# Designing a helical minibinder against an archaeal Ssb-like protein

The surface covered by the binder is a stretch of β-strands and adjoining loops, where aromatic side chains lie among arginines. It belongs to an archaeal single-stranded DNA binding protein with an Ssb-like OB fold. The binder was a 64-residue miniprotein that met this surface with two helices.

Target sequence: MKASEVKPDMRRIELELTIVEMEEPRPYTRRDGREGRVATATGEDDSGRVKVSLWDADVDRVKVGSRIKITNGYSRMFRGEVHVSSGIYGKLEVLS

Starting binder: SKISRIRIKLKDFQDFLSWYRRRKKKLLKNAGSKKARSQIEVLEMQLVPETGNFINFLVDILSQ

In silico complex, binder last:
Amino acid sequence: MKASEVKPDMRRIELELTIVEMEEPRPYTRRDGREGRVATATGEDDSGRVKVSLWDADVDRVKVGSRIKITNGYSRMFRGEVHVSSGIYGKLEVLS
Amino acid sequence: SKISRIRIKLKDFQDFLSWYRRRKKKLLKNAGSKKARSQIEVLEMQLVPETGNFINFLVDILSQ
């Protein structure tokens, strides 16, 4: 599937993207009370761009220029933009 | 069993929603501050993967 084809509320998303922008990570409180980190990135392929939500360890593994593959991801509308995430049932691989 | 696994995941998601509501209530008490508003945005972002993970679980188990 291609970035331009992602619509809100899709399931079982498979995407391969290059990260072209990444917001400064922000701390947040996890449900267990521990501190986590979250960042919104922009992923790009030959069809366009889509927002990617990065959580915890993914924030440290991914940087601008990273090539990533999302398997069994999902999408949601968040504040007027479509975001893709792997979630705990999906996978985010850093290819390069 | 499938029913037992669904009950466990549903309870966990309900517990998350209870935590989410309490956390949001605390942050809204200070919604005038820029830090609290940023944390409310992040909290709302947290709802997205939790909802998606639960829905994906249901889709997977019900298609087995």

Every structure and outcome here reflects how a prediction model saw the interface, and none was measured in a laboratory.

In the starting complex, binder helix 1 lay against the target's Thr29, Arg30 and Arg31. Helix 2 ran from the target's Arg26 and Arg79, across Tyr28, Phe78 and Trp55, to Ile88 and Tyr89. Each variant was made from the running best and compared with it.

## Variant 1: K24L

K24L, in helix 1, was predicted to be severely damaging. The binder's Lys24 had made no lasting contact with the target, yet with leucine the complex could no longer be modelled with confidence. The contacts do not explain this, although replacing a charge with a hydrophobic group may have affected the binder's own fold. The starting design was retained.

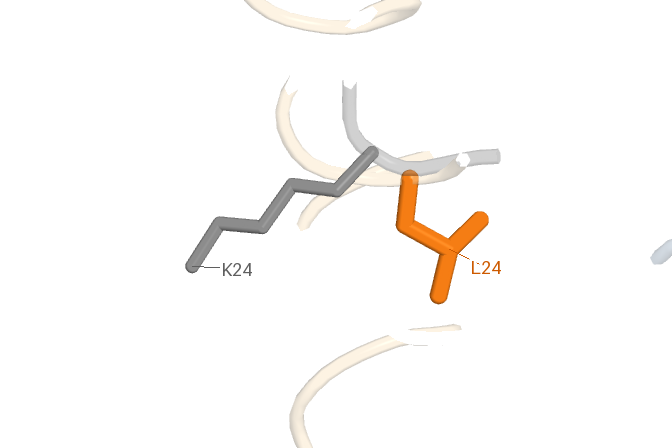
K24L, with the variant laid onto the earlier design's pose and the old side chain gray and the new orange; target residues, blue in the close-ups, are too distant to be drawn here. Each close-up shows one of several predicted models, with close polar atoms joined by dashes; some don't hold up in repeat predictions, and the text doesn't count them.

## Variant 2: Q46L and F57Y

Together, Q46L and F57Y in helix 2 were predicted to be tolerated, with little net change. The binder's Gln46 had rested against the target's Tyr28 and Trp55 and hydrogen-bonded to the backbone of Thr29. Leucine, which has no polar side-chain group, kept only Trp55. The binder's Phe57 had touched the target's Tyr89, whereas tyrosine found no steady partner. These losses apparently cost little, but the pair was not adopted.

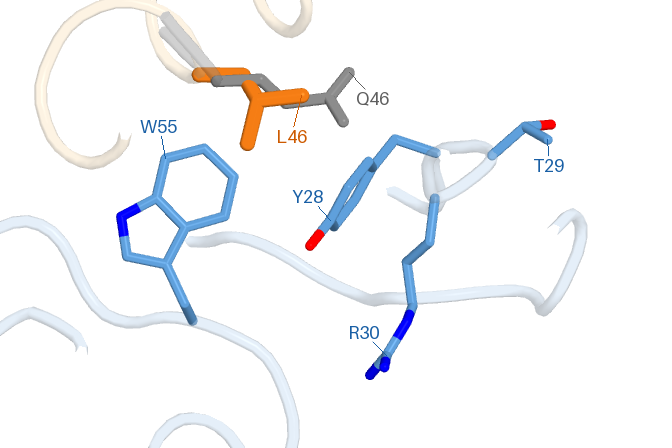
Q46L beside target residues Tyr28, Thr29, Arg30 and Trp55.

## Variant 3: G52Q

With G52Q in helix 2, the binder outperformed the running best in silico. Glycine had only grazed the target's Tyr74, while glutamine packed against it. A side chain here probably filled empty space, and replacing flexible glycine may also have steadied the helix. Although the binder's Gln46 lost contact with the target's Trp55, this variant became the running best.

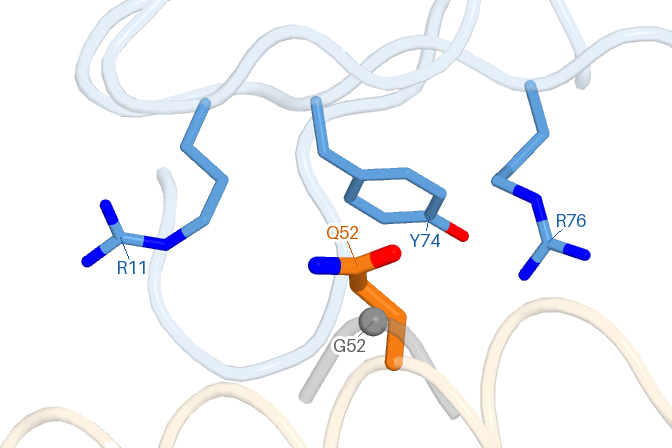
G52Q with the target's Arg11, Tyr74 and Arg76.

## Variant 4: E44P

Predicted affinity was far lower after E44P, in helix 2. The binder's Glu44 had lain against the target's Phe78 and formed a salt bridge with Arg79, and proline did neither. Contacts shifted along the helix, with binder Val42 leaving target Arg26 and binder Asn56 leaving target Tyr89. Proline cannot donate a backbone hydrogen bond, so helix distortion probably compounded the loss of charge. The mutation was discarded.

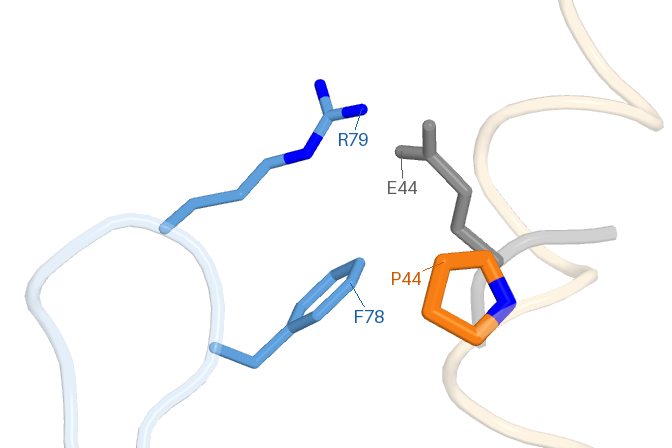
E44P next to Phe78 and Arg79 of the target.

## Variant 5: V59E

V59E, near the end of helix 2, underperformed badly in silico. The binder's Val59 had leaned on the target's Arg11, and the glutamate variant yielded no reliable binding arrangement. An acid beside an arginine looks attractive, but valine's nonpolar surface may have mattered more, either against the arginine's hydrocarbon stem or within the binder. Valine stayed.

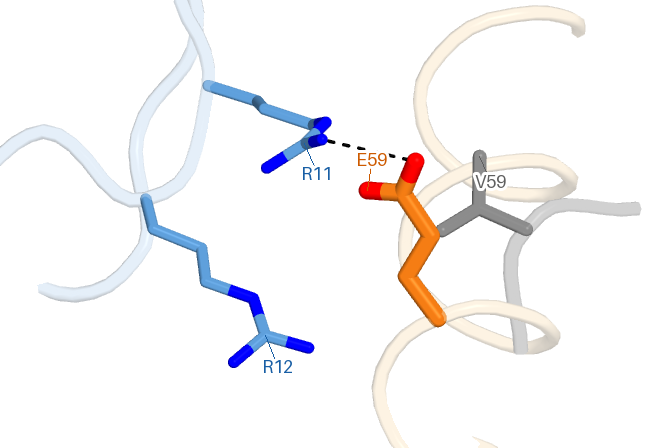
V59E near the target's Arg11 and Arg12.

## Variant 6: D15N

By the score, D15N in helix 1 was level with the running best. The binder's Asp15 had merely brushed the target's Arg31, and neutral asparagine made no persistent contact. Meanwhile, the binder's Glu50 gained a salt bridge to that arginine. The charge at position 15 therefore seemed dispensable, and the running best was unchanged.

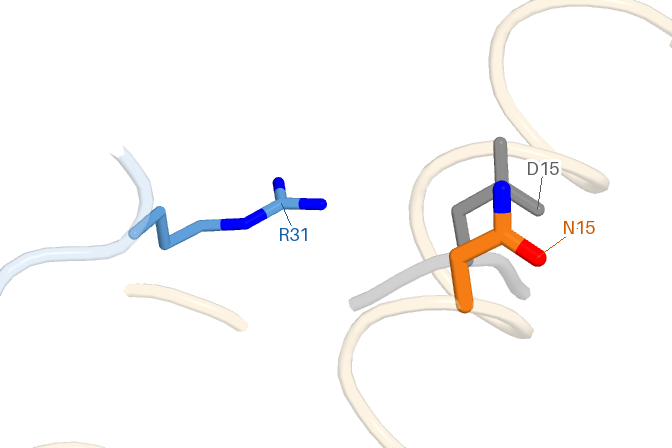
D15N and the target's Arg31.

## Variant 7: N53M and D60Y

The helix 2 mutations N53M and D60Y left predicted affinity about the same. The binder's Asn53 had sat against the target's Ile88, whereas methionine only skimmed Arg31, Ile88 and Tyr89. At binder position 60, aspartate's faint contact with the target's Tyr89 disappeared with tyrosine. Binder Glu50 again paired with target Arg31. The larger side chains had found no firm seat, and neither was kept.

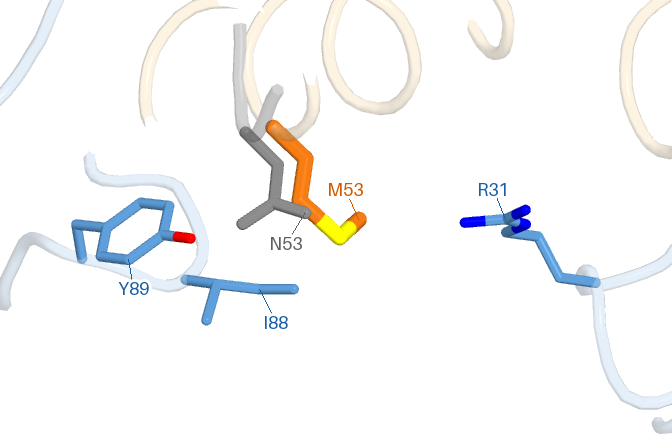
N53M among target residues Arg31, Ile88 and Tyr89.

## Variant 8: Q52M

Q52M, in helix 2, was predicted to be neutral. Like glutamine, methionine lay against the target's Tyr74, and it also reached Arg11. Both side chains are long and flexible, suggesting that reach mattered more here than the amide group. Glutamine remained in the running best.

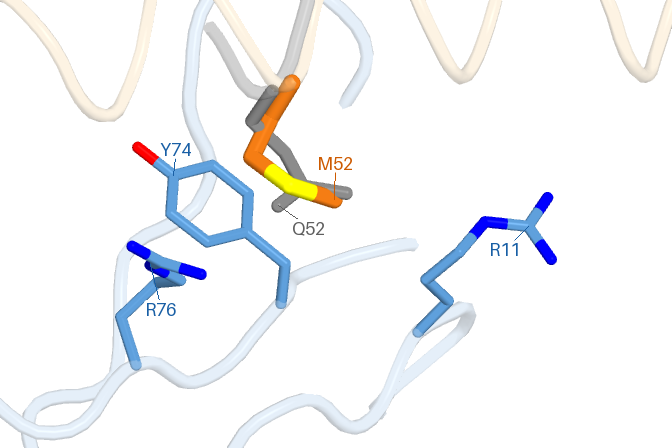
Q52M alongside the target's Arg11, Tyr74 and Arg76.

## Variant 9: P49Y

The variant carrying P49Y in helix 2 was predicted to bind much more tightly. Both proline and tyrosine touched the target's Trp55, but tyrosine offers a broad aromatic face and restores a backbone NH within the helix. Either feature could have helped.

Nearby, binder Glu50 settled against target Arg31, binder Asn53 hydrogen-bonded to the backbone of target Ile88, and binder Phe57 regained target Tyr89. The salt bridge from binder Asp12 to Arg31 was lost. The variant became the running best, now carrying Tyr49 and Gln52.

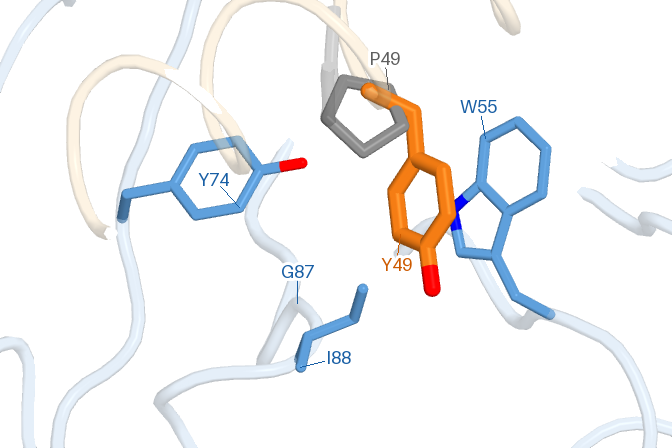
P49Y with Trp55, Tyr74, Gly87 and Ile88 of the target.

## Variant 10: T51E

T51E, in helix 2, made no appreciable difference in silico. Threonine had had no regular partner, whereas glutamate formed a salt bridge with the target's Arg76. Binder Gln52 also reached Arg76, and binder Asn56 hydrogen-bonded to target Arg11. Exposed polar interactions may barely repay the cost of displacing water, which could explain the lack of benefit. Thr51 was retained.

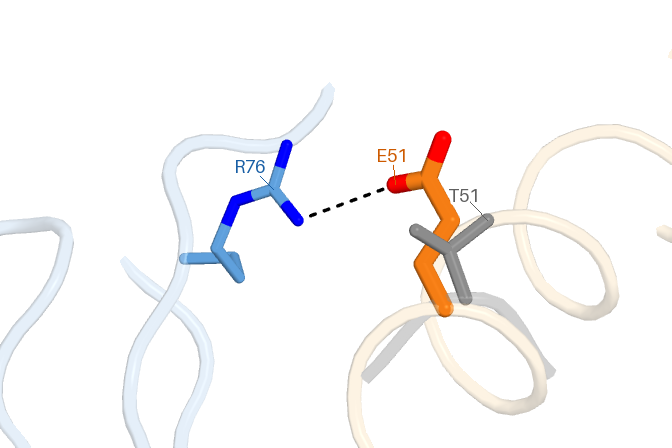
T51E beside the target's Arg76.

## Variant 11: Q46I and Q52V

Combining Q46I and Q52V in helix 2 gave a variant that was inferior by the score. Isoleucine at binder position 46 kept the target's Tyr28 and added Trp55, but gave up the hydrogen bond to the Thr29 backbone. Valine at position 52 touched the target's Arg76 as well as Tyr74. Elsewhere, binder Trp19 moved from target Thr29 to Arg31, which binder Glu50 no longer lay against.

Both new residues are β-branched and less suited to a helix than glutamine, a possible cause, though their effects could not be separated. The pair was dropped.

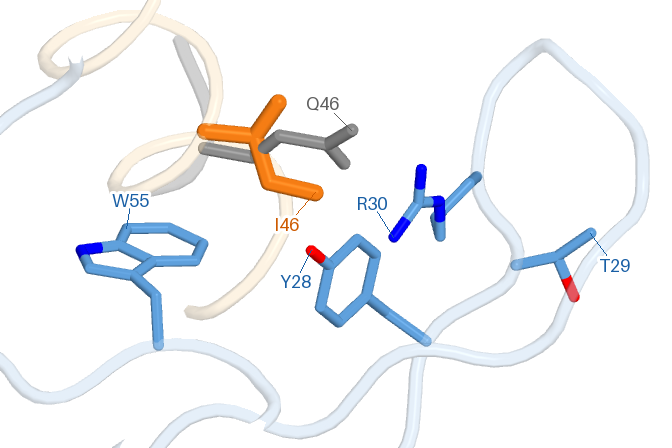
Q46I near target residues Tyr28, Thr29, Arg30 and Trp55.

## Variant 12: R23K and V48I

R23K in helix 1, together with V48I in helix 2, was predicted to be advantageous. Neither arginine nor lysine at binder position 23 held a steady contact in this comparison. Valine at position 48 had touched the target's Arg76, and isoleucine, one carbon larger, spanned both Arg76 and Phe78. That closer fit is a plausible explanation, but neither mutation was tested alone. Both entered the running best.

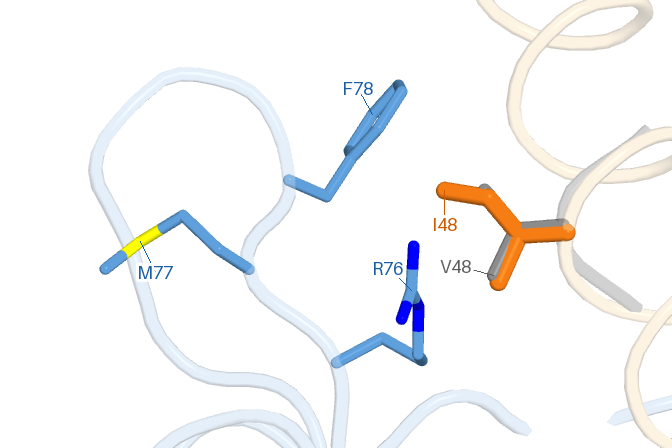
V48I with the target's Arg76, Met77 and Phe78.

## Variant 13: F16A

With F16A in helix 1, the binder was predicted to bind far more weakly. Alanine still touched the target's Arg31, but a methyl group covers much less of an arginine than a ring does. Binder Asp12 exchanged its backbone hydrogen bond to Arg31 for a salt bridge, binder Trp19 shifted from target Thr29 to Arg31, and binder Glu50 stopped packing against that arginine. The ring had probably organized this region, and Phe16 was kept.

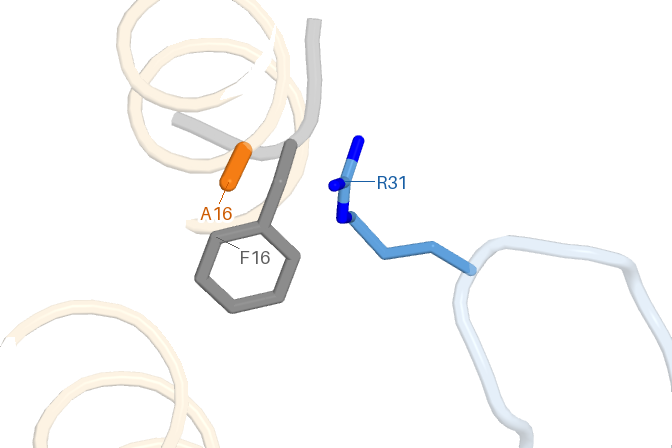
F16A next to Arg31 of the target.

## Variant 14: Y49D

Y49D, in helix 2, lowered the predicted affinity. Aspartate maintained contact with the target's Trp55 and added a hydrogen bond to Tyr74, but the binder's Phe57 and Asp60 both lost the target's Tyr89. A small, charged group was probably a poorer match for this aromatic patch than a ring. Tyr49 stayed in place.

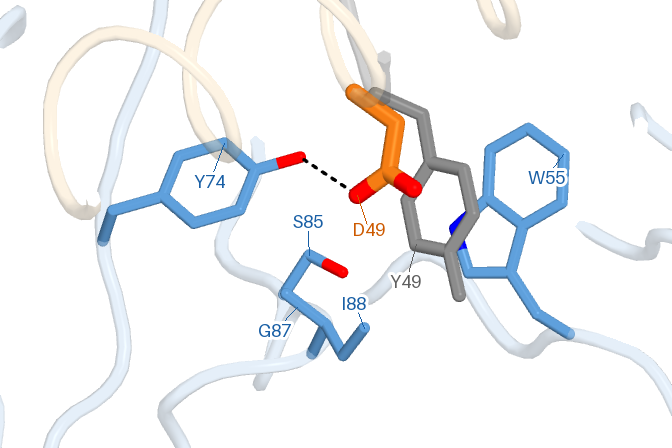
Y49D among the target's Trp55, Tyr74, Ser85, Gly87 and Ile88.

## Variant 15: F16Q and Y49F

The pairing of F16Q in helix 1 with Y49F in helix 2 was markedly inferior by the score. Glutamine, like phenylalanine before it, touched the target's Arg31. Phenylalanine at binder position 49 kept the target's Trp55 and added Gly87, while binder Phe57 and Asp60 again left target Tyr89. Given the F16A result, losing the ring at position 16 was a likely cause, but the missing tyrosine hydroxyl may also have contributed. Neither mutation was carried forward.

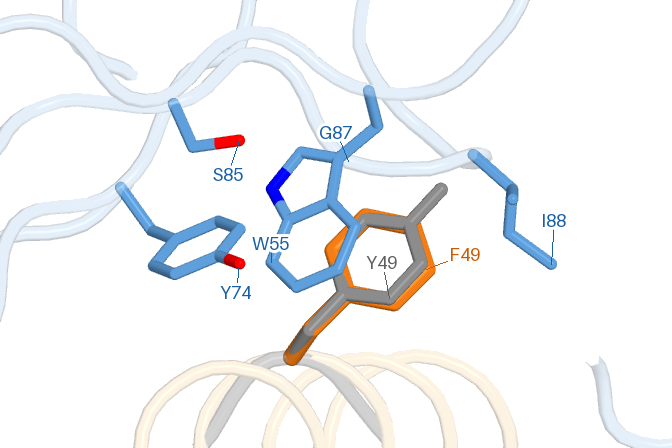
Y49F beside target residues Trp55, Tyr74, Ser85, Gly87 and Ile88.

## Variant 16: I48Y

I48Y, in helix 2, was predicted to be highly damaging. Isoleucine had fitted against the target's Arg76 and Phe78. Tyrosine kept Arg76, reached Tyr74, and hydrogen-bonded to the target's Asp9 and the backbone of Ser75. However, it abandoned Phe78, as did the binder's Glu44. The ring was probably too large for the original site, and its new polar contacts did not compensate. Ile48 was retained.

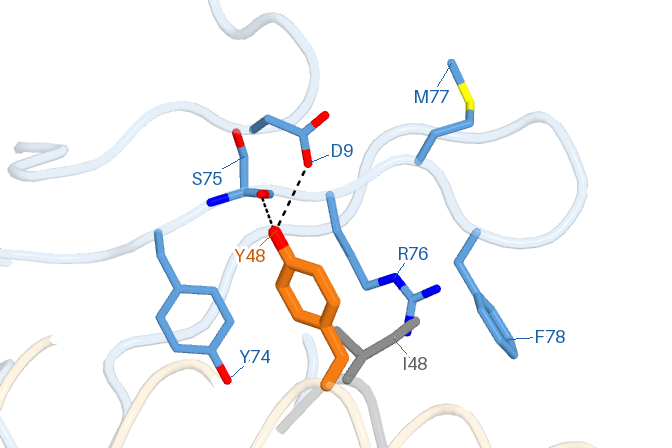
I48Y with Asp9, Tyr74, Ser75, Arg76, Met77 and Phe78 of the target.

## What the target wants from a binder

The best design overall was variant 12, carrying R23K, V48I, P49Y and G52Q. It far outperformed the starting design in silico, and its interface was predicted with confidence.

Final binder: SKISRIRIKLKDFQDFLSWYRRKKKKLLKNAGSKKARSQIEVLEMQLIYETQNFINFLVDILSQ

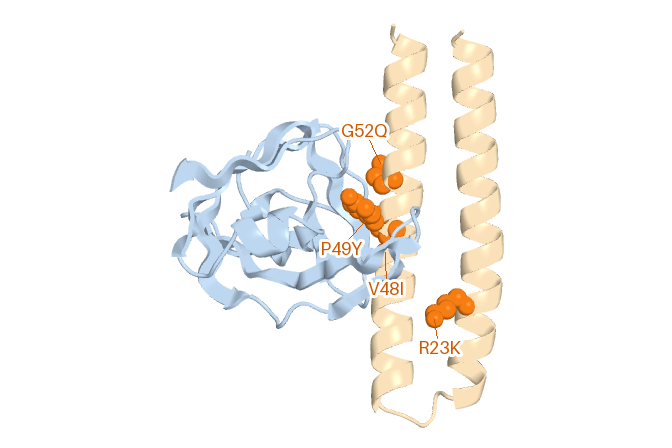
The whole final complex, with the target pale blue, the binder pale orange and side chains that differ from the start as orange spheres.

The predictions favor a helix 2 that covers the target's exposed aromatic rings. On the binder, this means tyrosine at position 49 against Trp55, a compact aliphatic residue such as isoleucine at 48 against Arg76 and Phe78, and a long, flexible glutamine or methionine at 52 against Tyr74. They also favor keeping the binder's Phe16 against the target's Arg31 and its Glu44 beside Phe78 and Arg79.

The binder's Ser38, Glu41, Val42 and Met45 supplied polar and hydrophobic contacts across the target's Arg26, Tyr28, Trp55, Phe78 and Arg79, but were never varied, so their importance is inferred from structure alone. Binder positions 15, 51, 53, 57 and 60 accepted the substitutions tried, some only in pairs.

The predictions argue against proline in the middle of helix 2, loss of the ring at binder position 16, tyrosine at 48, acids at 49 or 59, and leucine in place of Lys24. New salt bridges and hydrogen bonds did not by themselves ensure higher predicted affinity; the favored side chains appeared to be those that fitted the surface while preserving the packing around them.